# Nanobody substitutions against a Ruegeria acyl-CoA thioesterase

The target is an acyl-CoA thioesterase from an unclassified Ruegeria.

Target sequence: MNEQKFRISKHYEPIKATDLRGYGVPEPWNFGVGFRATFGDLDAQNHVSNVKCLRWIEAFRMAYLRAYGWPEYATPGANLMVIRRFQIDYLKPVHLDDDVIVTGRTVQVGRSSCTMEYAIWGNGQIATASAVLVFLDQHGTKSDLPGTLRPLMIEWDGAQPR

Starting nanobody, numbered sequentially along the chain: QVQLQESGGGLVQTGGSLRLSCKASGRWSSIVVVAWSRQAPGKQREFVASIVIRSGKAYYSGSVKGRFTVSRDNAKETVYLQMNDLKPEDSAVYYCAALVPTDGPDSRQVYTYWGRGTQVTVSS

The predicted pose of the binder on its target:
């Protein structure tokens, strides 16, 4: 029955905590972005490619960094963010026309780095992931976290310093 | 909706001190963070310091830590940046910014209101 399919009302836009609860996403996930799987996302086995999960998390991260007080992220002349380490566990397949929500939070912050956790939601948890982000100036030298990322990651996500 | 006015800039000798003020008008109770940034000619705007308005917790860039102190006065709706041991490389236009949630506290998105800036010049 199509009435059991996981569906969200808006895609590619931030989803606030109260709406996440309505989709069955629990605490501590309070910031998310929704996506829909399309035909171009499928692999040879007719499942959404594992690589697409990385792309969804990347798109989420752009929204997250901009929302958490770094609106200049990915504009000309802005400082850089690079991924030092990325780890993902795939729990359930995603199929054509499925809706998913990516959620993420920062769990630890250092001077020039932070550790983020992610989850992908559909009919239950689709995947979980973590990443170590490193922040650099335009010369490639490690920099402080740009803008207000640090105080908001701590205040909103409970990120542990160091 | 939030208007910011910086003051306290000027010319100072190396090793000297200045205190910048950022007076906010409108919606003080909705401001989550006030941040100080600076921009020197030909350079990117860079983070200097920030303060969480509710808790008073302060954060500093590595280049100013130990020399600058940010504080707030809730009654005056003002944030201060005390700048000590100033160096020529601290010369810049200093901006304050107020971060306000766009759709209540659950949105986890902020709109940033910027002041017009105040010039700080540190001479050799």
């Amino acid at each position: 029955m199509n009435e059991q399919k996981f569906r969200i009302s808006k895609h590619y836009e931030p989803i606030k905590a109260t709406d996440l609860r309505g989709y069955g996403v629990p605490e501590p996930w309070n910031f998310g972005v929704g996506f829909r799987a399309t035909f171009g996302d499928l692999d040879a086995q007719n499942h959404v490619s594992n690589v697409k999960c990385l792309r969804w998390i990347e798109a989420f991260r752009m929204a997250y960094l901009r929302a958490y007080g770094w609106p200049e992220y990915a504009t000309p002349g802005a400082n850089l963010m690079v991924i030092r380490r990325f780890q993902i566990d795939y729990l359930k397949p995603v199929h054509l026309d499925d809706d998913v929500i990516v959620t993420g939070r920062t769990v630890q912050v250092g001077r020039s780095s932070c550790t983020m956790e992610y989850a992908i939601w559909g009919n239950g948890q689709i995947a979980t992931a973590s990443a170590v982000l490193v922040f650099l100036d335009q010369h490639g030298t490690k920099s402080d976290l740009p803008g207000t990322l640090r105080p908001l990651m701590i205040e909103w996500d409970g990120a542990q310093p160091r | 909706q939030v208007q910011l006015q910086e003051s306290g800039g000027g010319l100072v000798q190396t090793g000297g001190s200045l205190r910048l003020s950022c007076k906010a008008s409108g919606r003080w109770s909705s401001i989550v963070v006030v941040a100080w940034s600076r921009q020197a000619p030909g350079k990117q705007r860079e983070f200097v310091a920030s303060i969480v308005i509710r808790s008073g917790k302060a954060y500093y860039s590595g280049s100013v830590k130990g020399r600058f102190t940010v504080s707030r006065d809730n009654a005056k709706e003002t944030v201060y940046l005390q700048m000590n041991d100033l160096k020529p490389e601290d010369s810049a236009v200093y901006y304050c910014a107020a971060l306000v949630p766009t759709d209540g506290p659950d949105s986890r998105q902020v709109y940033t209101y910027w002041g017009r800036g105040t010039q700080v010049t540190v001479s050799s």

All structures and effects here are computed predictions, and none has been checked by experiment.

## 1. Position 108

Q: What does R108E do to the starting nanobody?

A: It is expected to reduce affinity sharply. In the parent, CDR3 Arg108 forms a salt bridge with target Asp157, hydrogen-bonds to the backbone of Trp156 and lies against Asn30 and Trp156. Glutamate cannot donate that bond and would probably repel Asp157. The variant cannot be placed reliably on the target.

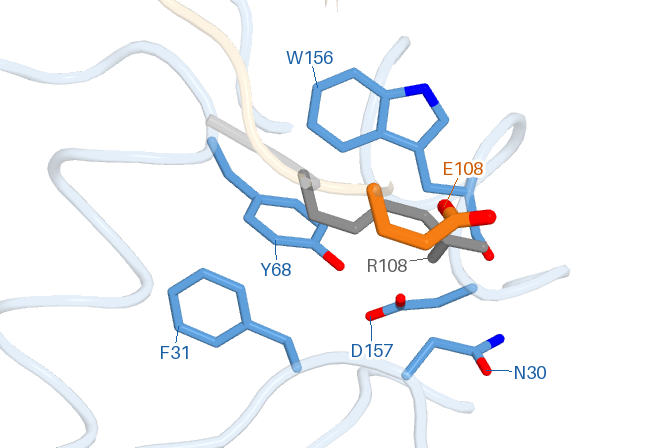
R108E near target Asn30, Trp156 and Asp157, with the old side chain gray, the new one orange and target residues blue. In every panel, a dashed line is a polar contact in that particular model; some don't hold up in repeat predictions, and the text doesn't count them.

## 2. Positions 59 and 108

Q: How does Y59F/R108K compare with the parent?

A: Affinity is expected to fall. CDR2 Tyr59 rests on the target's helical Arg150, Pro151 and Ile154, and phenylalanine keeps its ring without the hydroxyl. Lysine keeps the charge of Arg108 but lacks its broad hydrogen-bonding group. With the binding geometry uncertain, either substitution could be responsible.

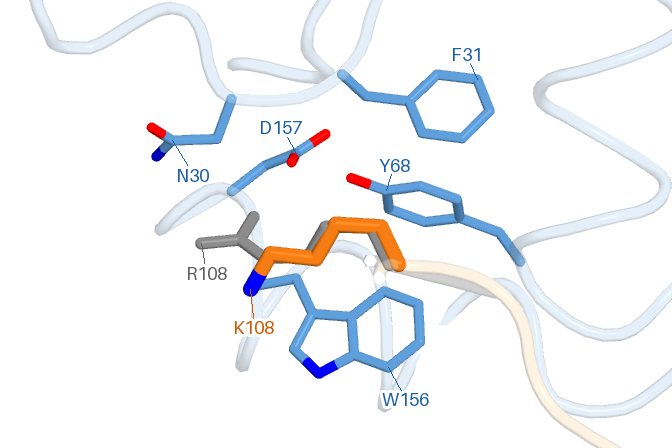
R108K with target Asn30, Phe31, Tyr68, Trp156 and Asp157.

## 3. Positions 103 and 110

Q: What follows from D103E/V110M?

A: The pair is expected to reduce affinity. In the parent's CDR3, Asp103 forms a salt bridge with target Lys16, while Val110 sits against target Trp156. Both replacements keep the general chemistry but are longer, which may spoil the fit. No dependable complex emerges to test that idea.

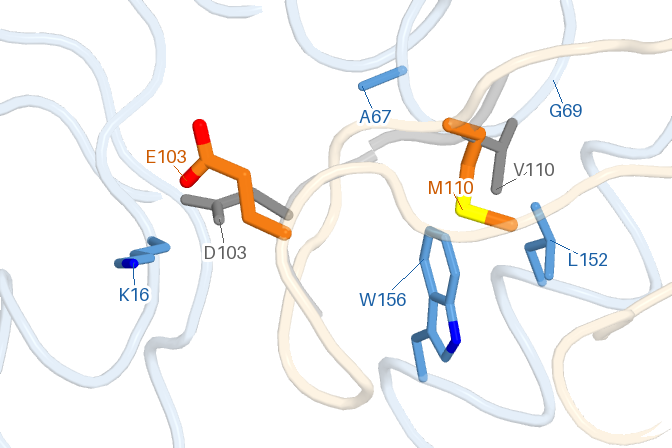
D103E/V110M with target Lys16, Ala67, Leu152 and Trp156.

## 4. Positions 33 and 59

Q: How does V33A/Y59F fare?

A: A large drop in affinity is expected, and the variant's placement is unresolved. CDR1 Val33 covers target Pro151 and Leu152, next to the patch under binder Tyr59. Alanine would supply less nonpolar surface there, although its effect cannot be separated from that of Y59F.

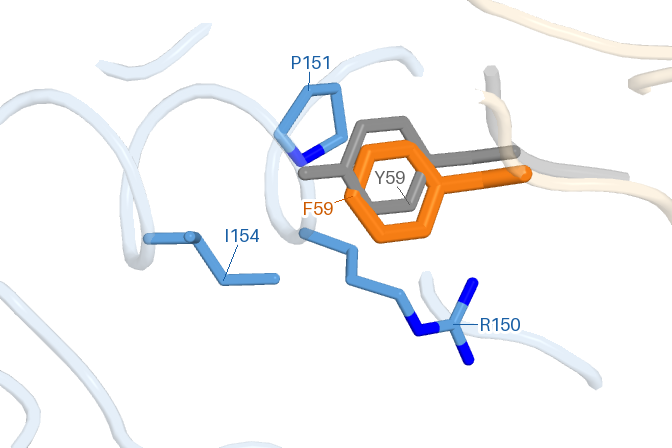
Y59F with target Arg150, Pro151 and Ile154.

## 5. Positions 59 and 103

Q: What is the effect of Y59W/D103S?

A: This variant is expected to reduce affinity. Tryptophan brings a bulkier ring to the site of Tyr59 on the target helix, and serine removes the charge that pairs with target Lys16. Both are plausible costs, but the modelled arrangement is too uncertain to distinguish them.

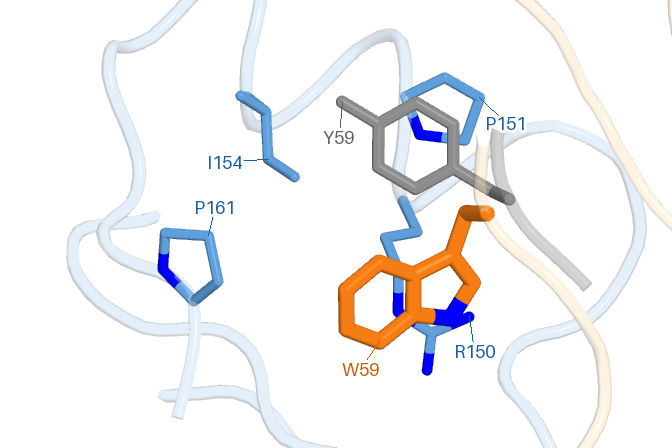
Y59W with target Arg150, Pro151, Ile154 and Pro161.

## 6. Positions 34 and 112

Q: What does V34L/T112I change?

A: It is expected to enhance affinity, and it becomes the parent. In CDR3, Thr112 has no consistent target contact, whereas Ile112 meets target Gly69 and Pro71, a surface that plausibly suits a nonpolar side chain. CDR1 position 34 has no lasting contact as either residue, though leucine may help indirectly. The gain comes even though the salt bridge from binder Asp103 to target Lys16 drops out.

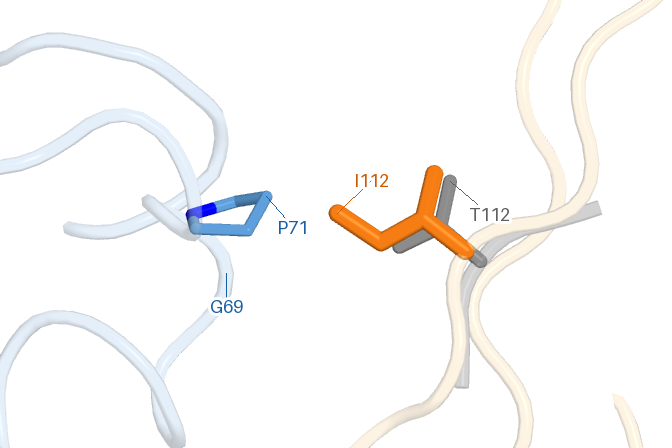
T112I with target Gly69 and Pro71.

## 7. Positions 29 and 50

Q: How does the parent respond to S29F/S50P?

A: Affinity is expected to rise, and both substitutions are carried forward. CDR2 Ser50 only grazes target Pro151, while Pro50 settles against it, perhaps because two nonpolar rings pack well. Framework Phe47 also gains contact with target Gly147 and Thr148. CDR1 position 29 makes no regular contact before or after, so its share is unknown.

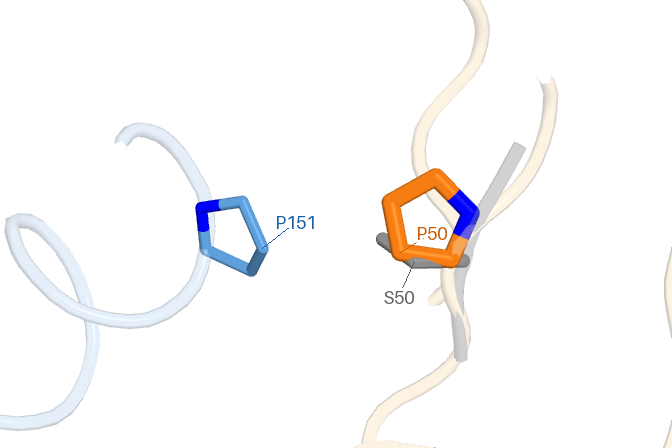
S50P with target Pro151.

## 8. Positions 99 and 110

Q: What happens with L99K/V110I?

A: The substitutions are expected to reduce affinity greatly, leaving no trustworthy pose. The parent's CDR3 Leu99 touches target Thr148. Its Val110 lies against target Leu152 and Trp156 and makes a backbone-to-backbone hydrogen bond with Ala67. Lysine may bury an unpaired charge, and isoleucine may crowd a snug site.

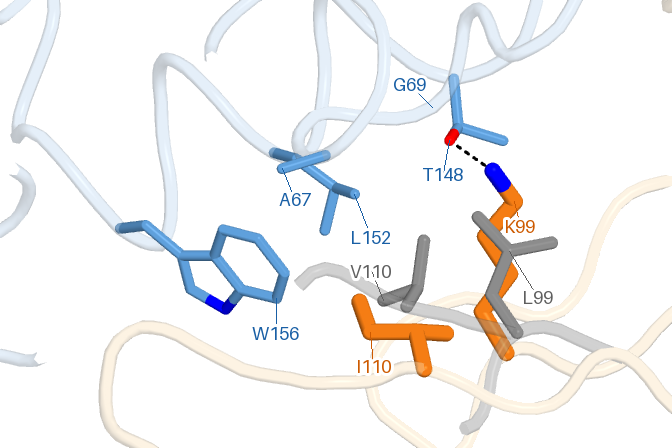
L99K/V110I with target Ala67, Thr148, Leu152 and Trp156.

## 9. Positions 103 and 108

Q: Where does D103Y/R108M stand against the parent?

A: Much weaker affinity is expected. In this parent, Asp103 again pairs with target Lys16. Arg108 keeps its bonds to target Asp157 and Trp156 and also touches Phe31 and Tyr68. Neutral replacements can form neither salt bridge, which may explain why the variant finds no well-defined position.

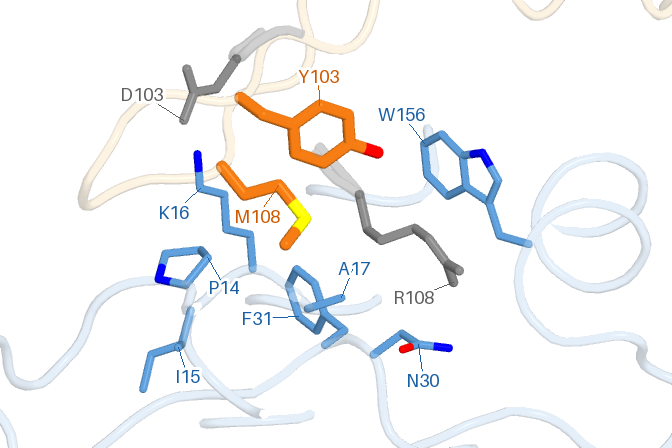
D103Y/R108M laid onto the parent's pose, with target Lys16, Asn30, Phe31 and Trp156.

## 10. Position 52

Q: What does V52H do?

A: This single substitution is expected to reduce affinity steeply. CDR2 Val52 only brushes target Pro151 and Glu155, so lost contacts explain little. The larger, more polar histidine may not fit beside the helix or may disturb CDR2, but the predicted complex is too doubtful to say.

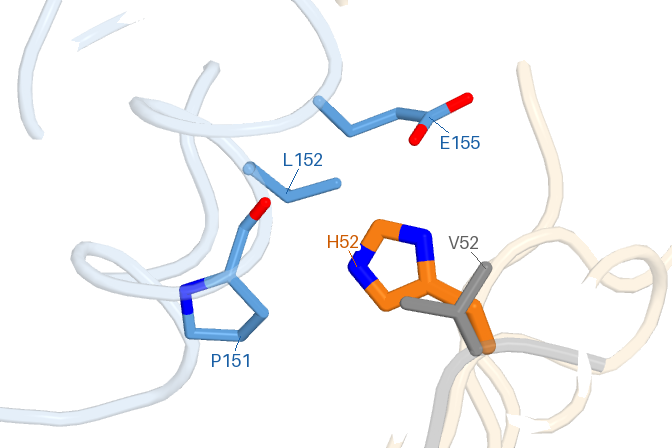
V52H with target Pro151, Leu152 and Glu155.

## 11. Positions 107 and 112

Q: How does S107H/I112L compare?

A: Affinity is expected to decline substantially. In CDR3, Ser107 skims target Trp156, whereas His107 skims target Lys16, and Leu112 keeps only a trace of isoleucine's contact with target Pro71. Binder Gln109 loses target Ala67, and binder Val110 loses both its backbone bond to Ala67 and its contact with Leu152. Together, the substitutions seem to unseat the loop.

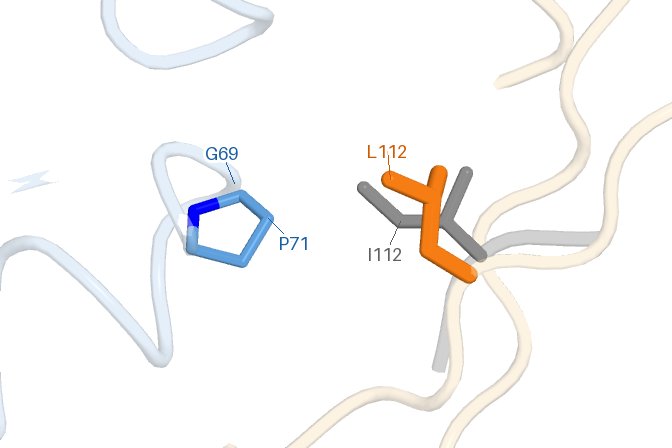
I112L with target Gly69 and Pro71.

## 12. Position 99

Q: What comes of L99G?

A: It is expected to enhance affinity and gives the next parent. Glycine gives up the contact of Leu99 with target Thr148, but binder Val33 now reaches that residue. Binder Ile112 also leaves target Pro71. Removing bulk may let the nanobody sit better against the target, which would fit the poor result of the variant carrying lysine here.

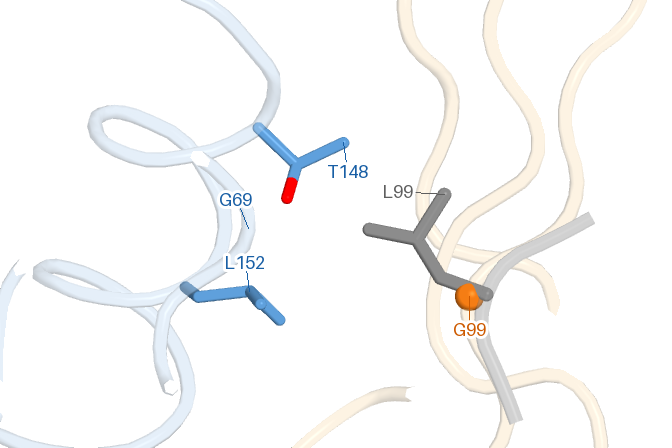
L99G with target Gly69, Thr148 and Leu152.

## 13. Positions 59 and 108

Q: What results from Y59L/R108V?

A: A major loss of affinity is expected, with no clear binding mode. Leucine lacks the flat ring that Tyr59 lays on target Arg150, Pro151 and Ile154. Valine has neither the reach nor the charge that Arg108 offers target Trp156 and Asp157. Either loss could account for the result.

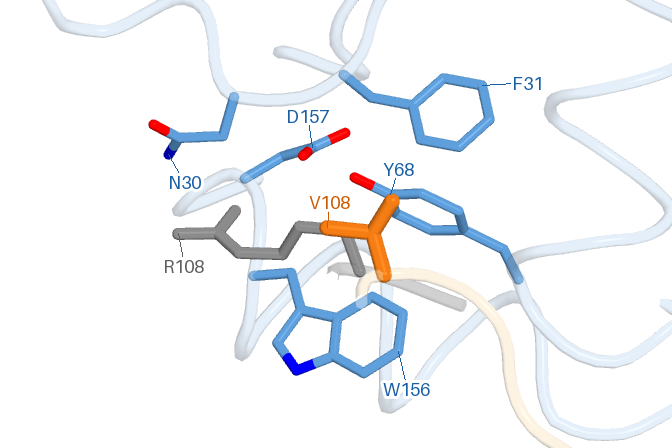
R108V with target Asn30, Phe31, Trp156 and Asp157.

## 14. Position 102

Q: How does T102V affect the parent?

A: Affinity is expected to stay about the same, so the parent is retained. Neither threonine nor the similarly shaped valine engages the target consistently from this CDR3 position, and the hydroxyl appears dispensable.

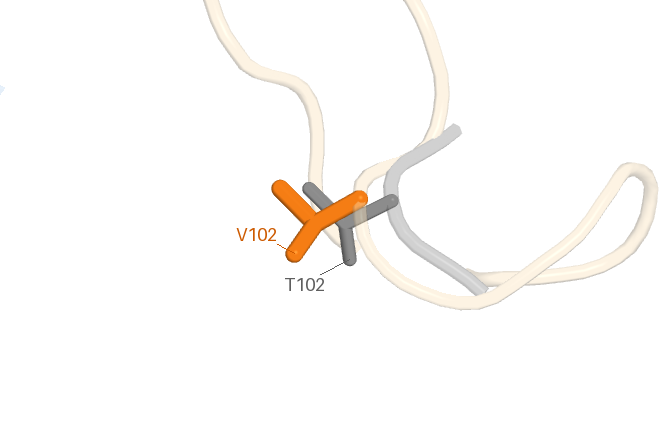
T102V, with no target residue close enough to be drawn.

## 15. Position 55

Q: What is the effect of S55T?

A: Little change in affinity is expected, and the substitution is not kept. CDR2 Ser55 has no stable target contact. Threonine adds a methyl group and just reaches target Glu155, apparently too lightly to matter.

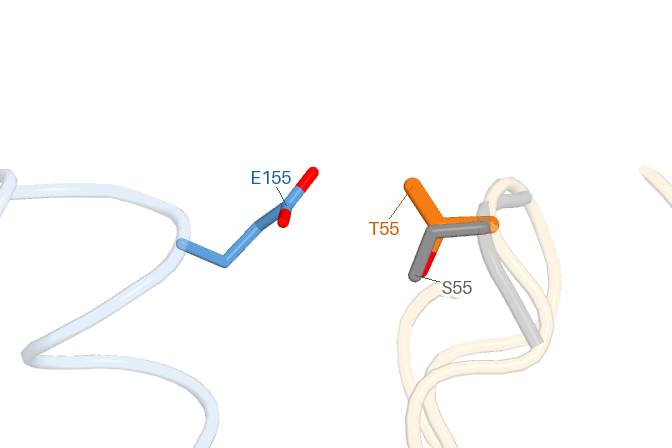
S55T with target Glu155.

## 16. Positions 54 and 59

Q: How does R54M/Y59K fare?

A: It is expected to reduce affinity severely, and its pose is unreliable. CDR2 Arg54 has no persistent target contact to lose. Lysine at 59 replaces an aromatic ring with a positive charge near target Arg150, a plausible mismatch, although R54M may contribute too.

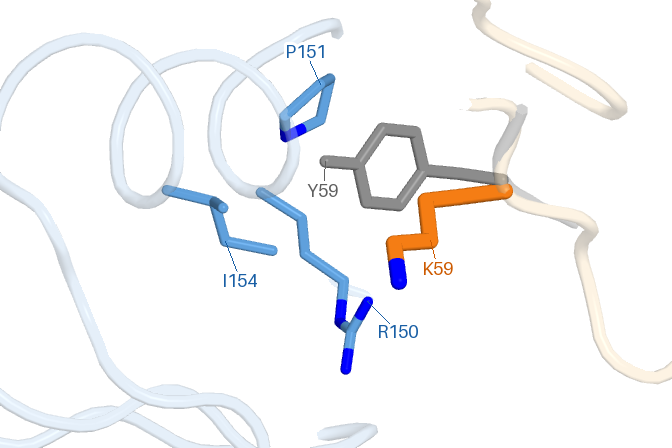
Y59K with target Arg150, Pro151 and Ile154.

## 17. Positions 54 and 110

Q: What does R54N/V110M do?

A: Affinity is expected to drop markedly. Binder position 54 still makes no steady contact. Met110 touches target Leu152 and Trp156 as valine does, but the backbone bond to Ala67 is gone. Binder Val32, Val33 and Gln44 lose their links to target Leu152, Pro151 and Gln138, respectively. New contacts from binder Val52 to target Glu155 and binder Arg108 to target Tyr68 do not compensate. The longer methionine may shift the interface, though it is never tested alone.

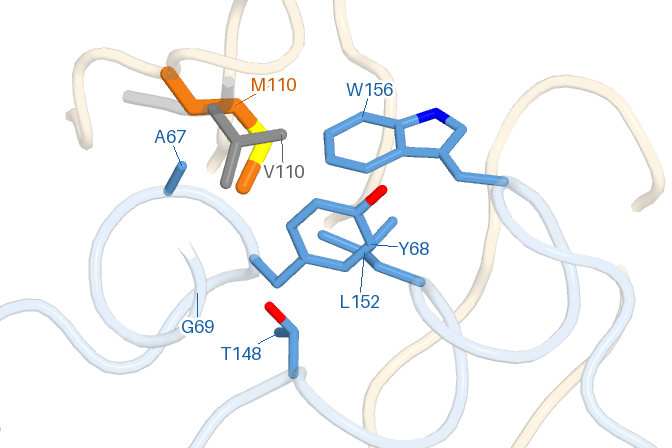
V110M with target Ala67, Tyr68, Leu152 and Trp156.

## What this target wants from a binder

The best design carries S29F/V34L/S50P/L99G/T112I. It is expected to enhance affinity greatly over the start, and its interface is predicted with confidence.

Final sequence: QVQLQESGGGLVQTGGSLRLSCKASGRWFSIVVLAWSRQAPGKQREFVAPIVIRSGKAYYSGSVKGRFTVSRDNAKETVYLQMNDLKPEDSAVYYCAAGVPTDGPDSRQVYIYWGRGTQVTVSS

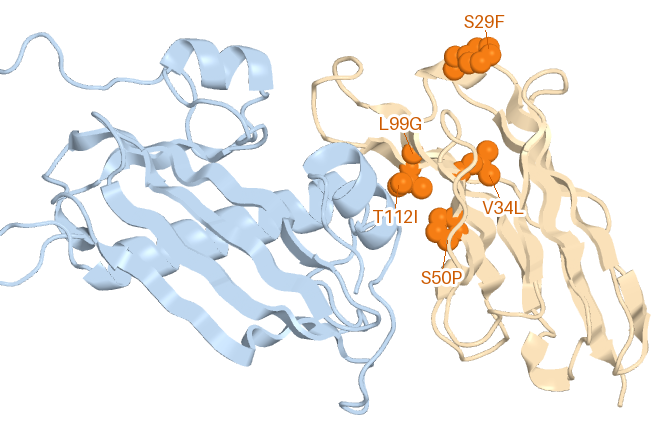
The whole final complex, with the target pale blue, the binder pale orange and side chains that differ from the start as orange spheres.

The predictions favor nonpolar cover for the target's helical face from Arg150 to Trp156. Binder Val32, Val33, Pro50 and Val110 supply compact side chains, and Tyr59 adds an aromatic ring. Every variant replacing Tyr59 or Val110 fares worse, although each includes another substitution.

They also favor arginine at binder position 108, where it joins packing, a backbone hydrogen bond and a salt bridge to target Asp157. Binder Asp103 complements target Lys16, with weaker evidence of need. Binder Gln109 and the Val110 backbone hold CDR3 against target Ala67, while framework Gln44, Phe47 and Gly62 engage target loops at Gly77, Gln138, Asp144, Gly147 and Thr148.

Glycine is preferred to leucine at binder position 99, the only gain traced to a single substitution. Phe29, Leu34 and Ile112 arrive in favorable pairs but have no firm contacts in the final interface, and conservative changes at 55 and 102 matter little. The predictions argue against a negative charge at 108, histidine at 52 and, more tentatively, extra bulk at 110 or other changes that pull CDR3 away from target Ala67.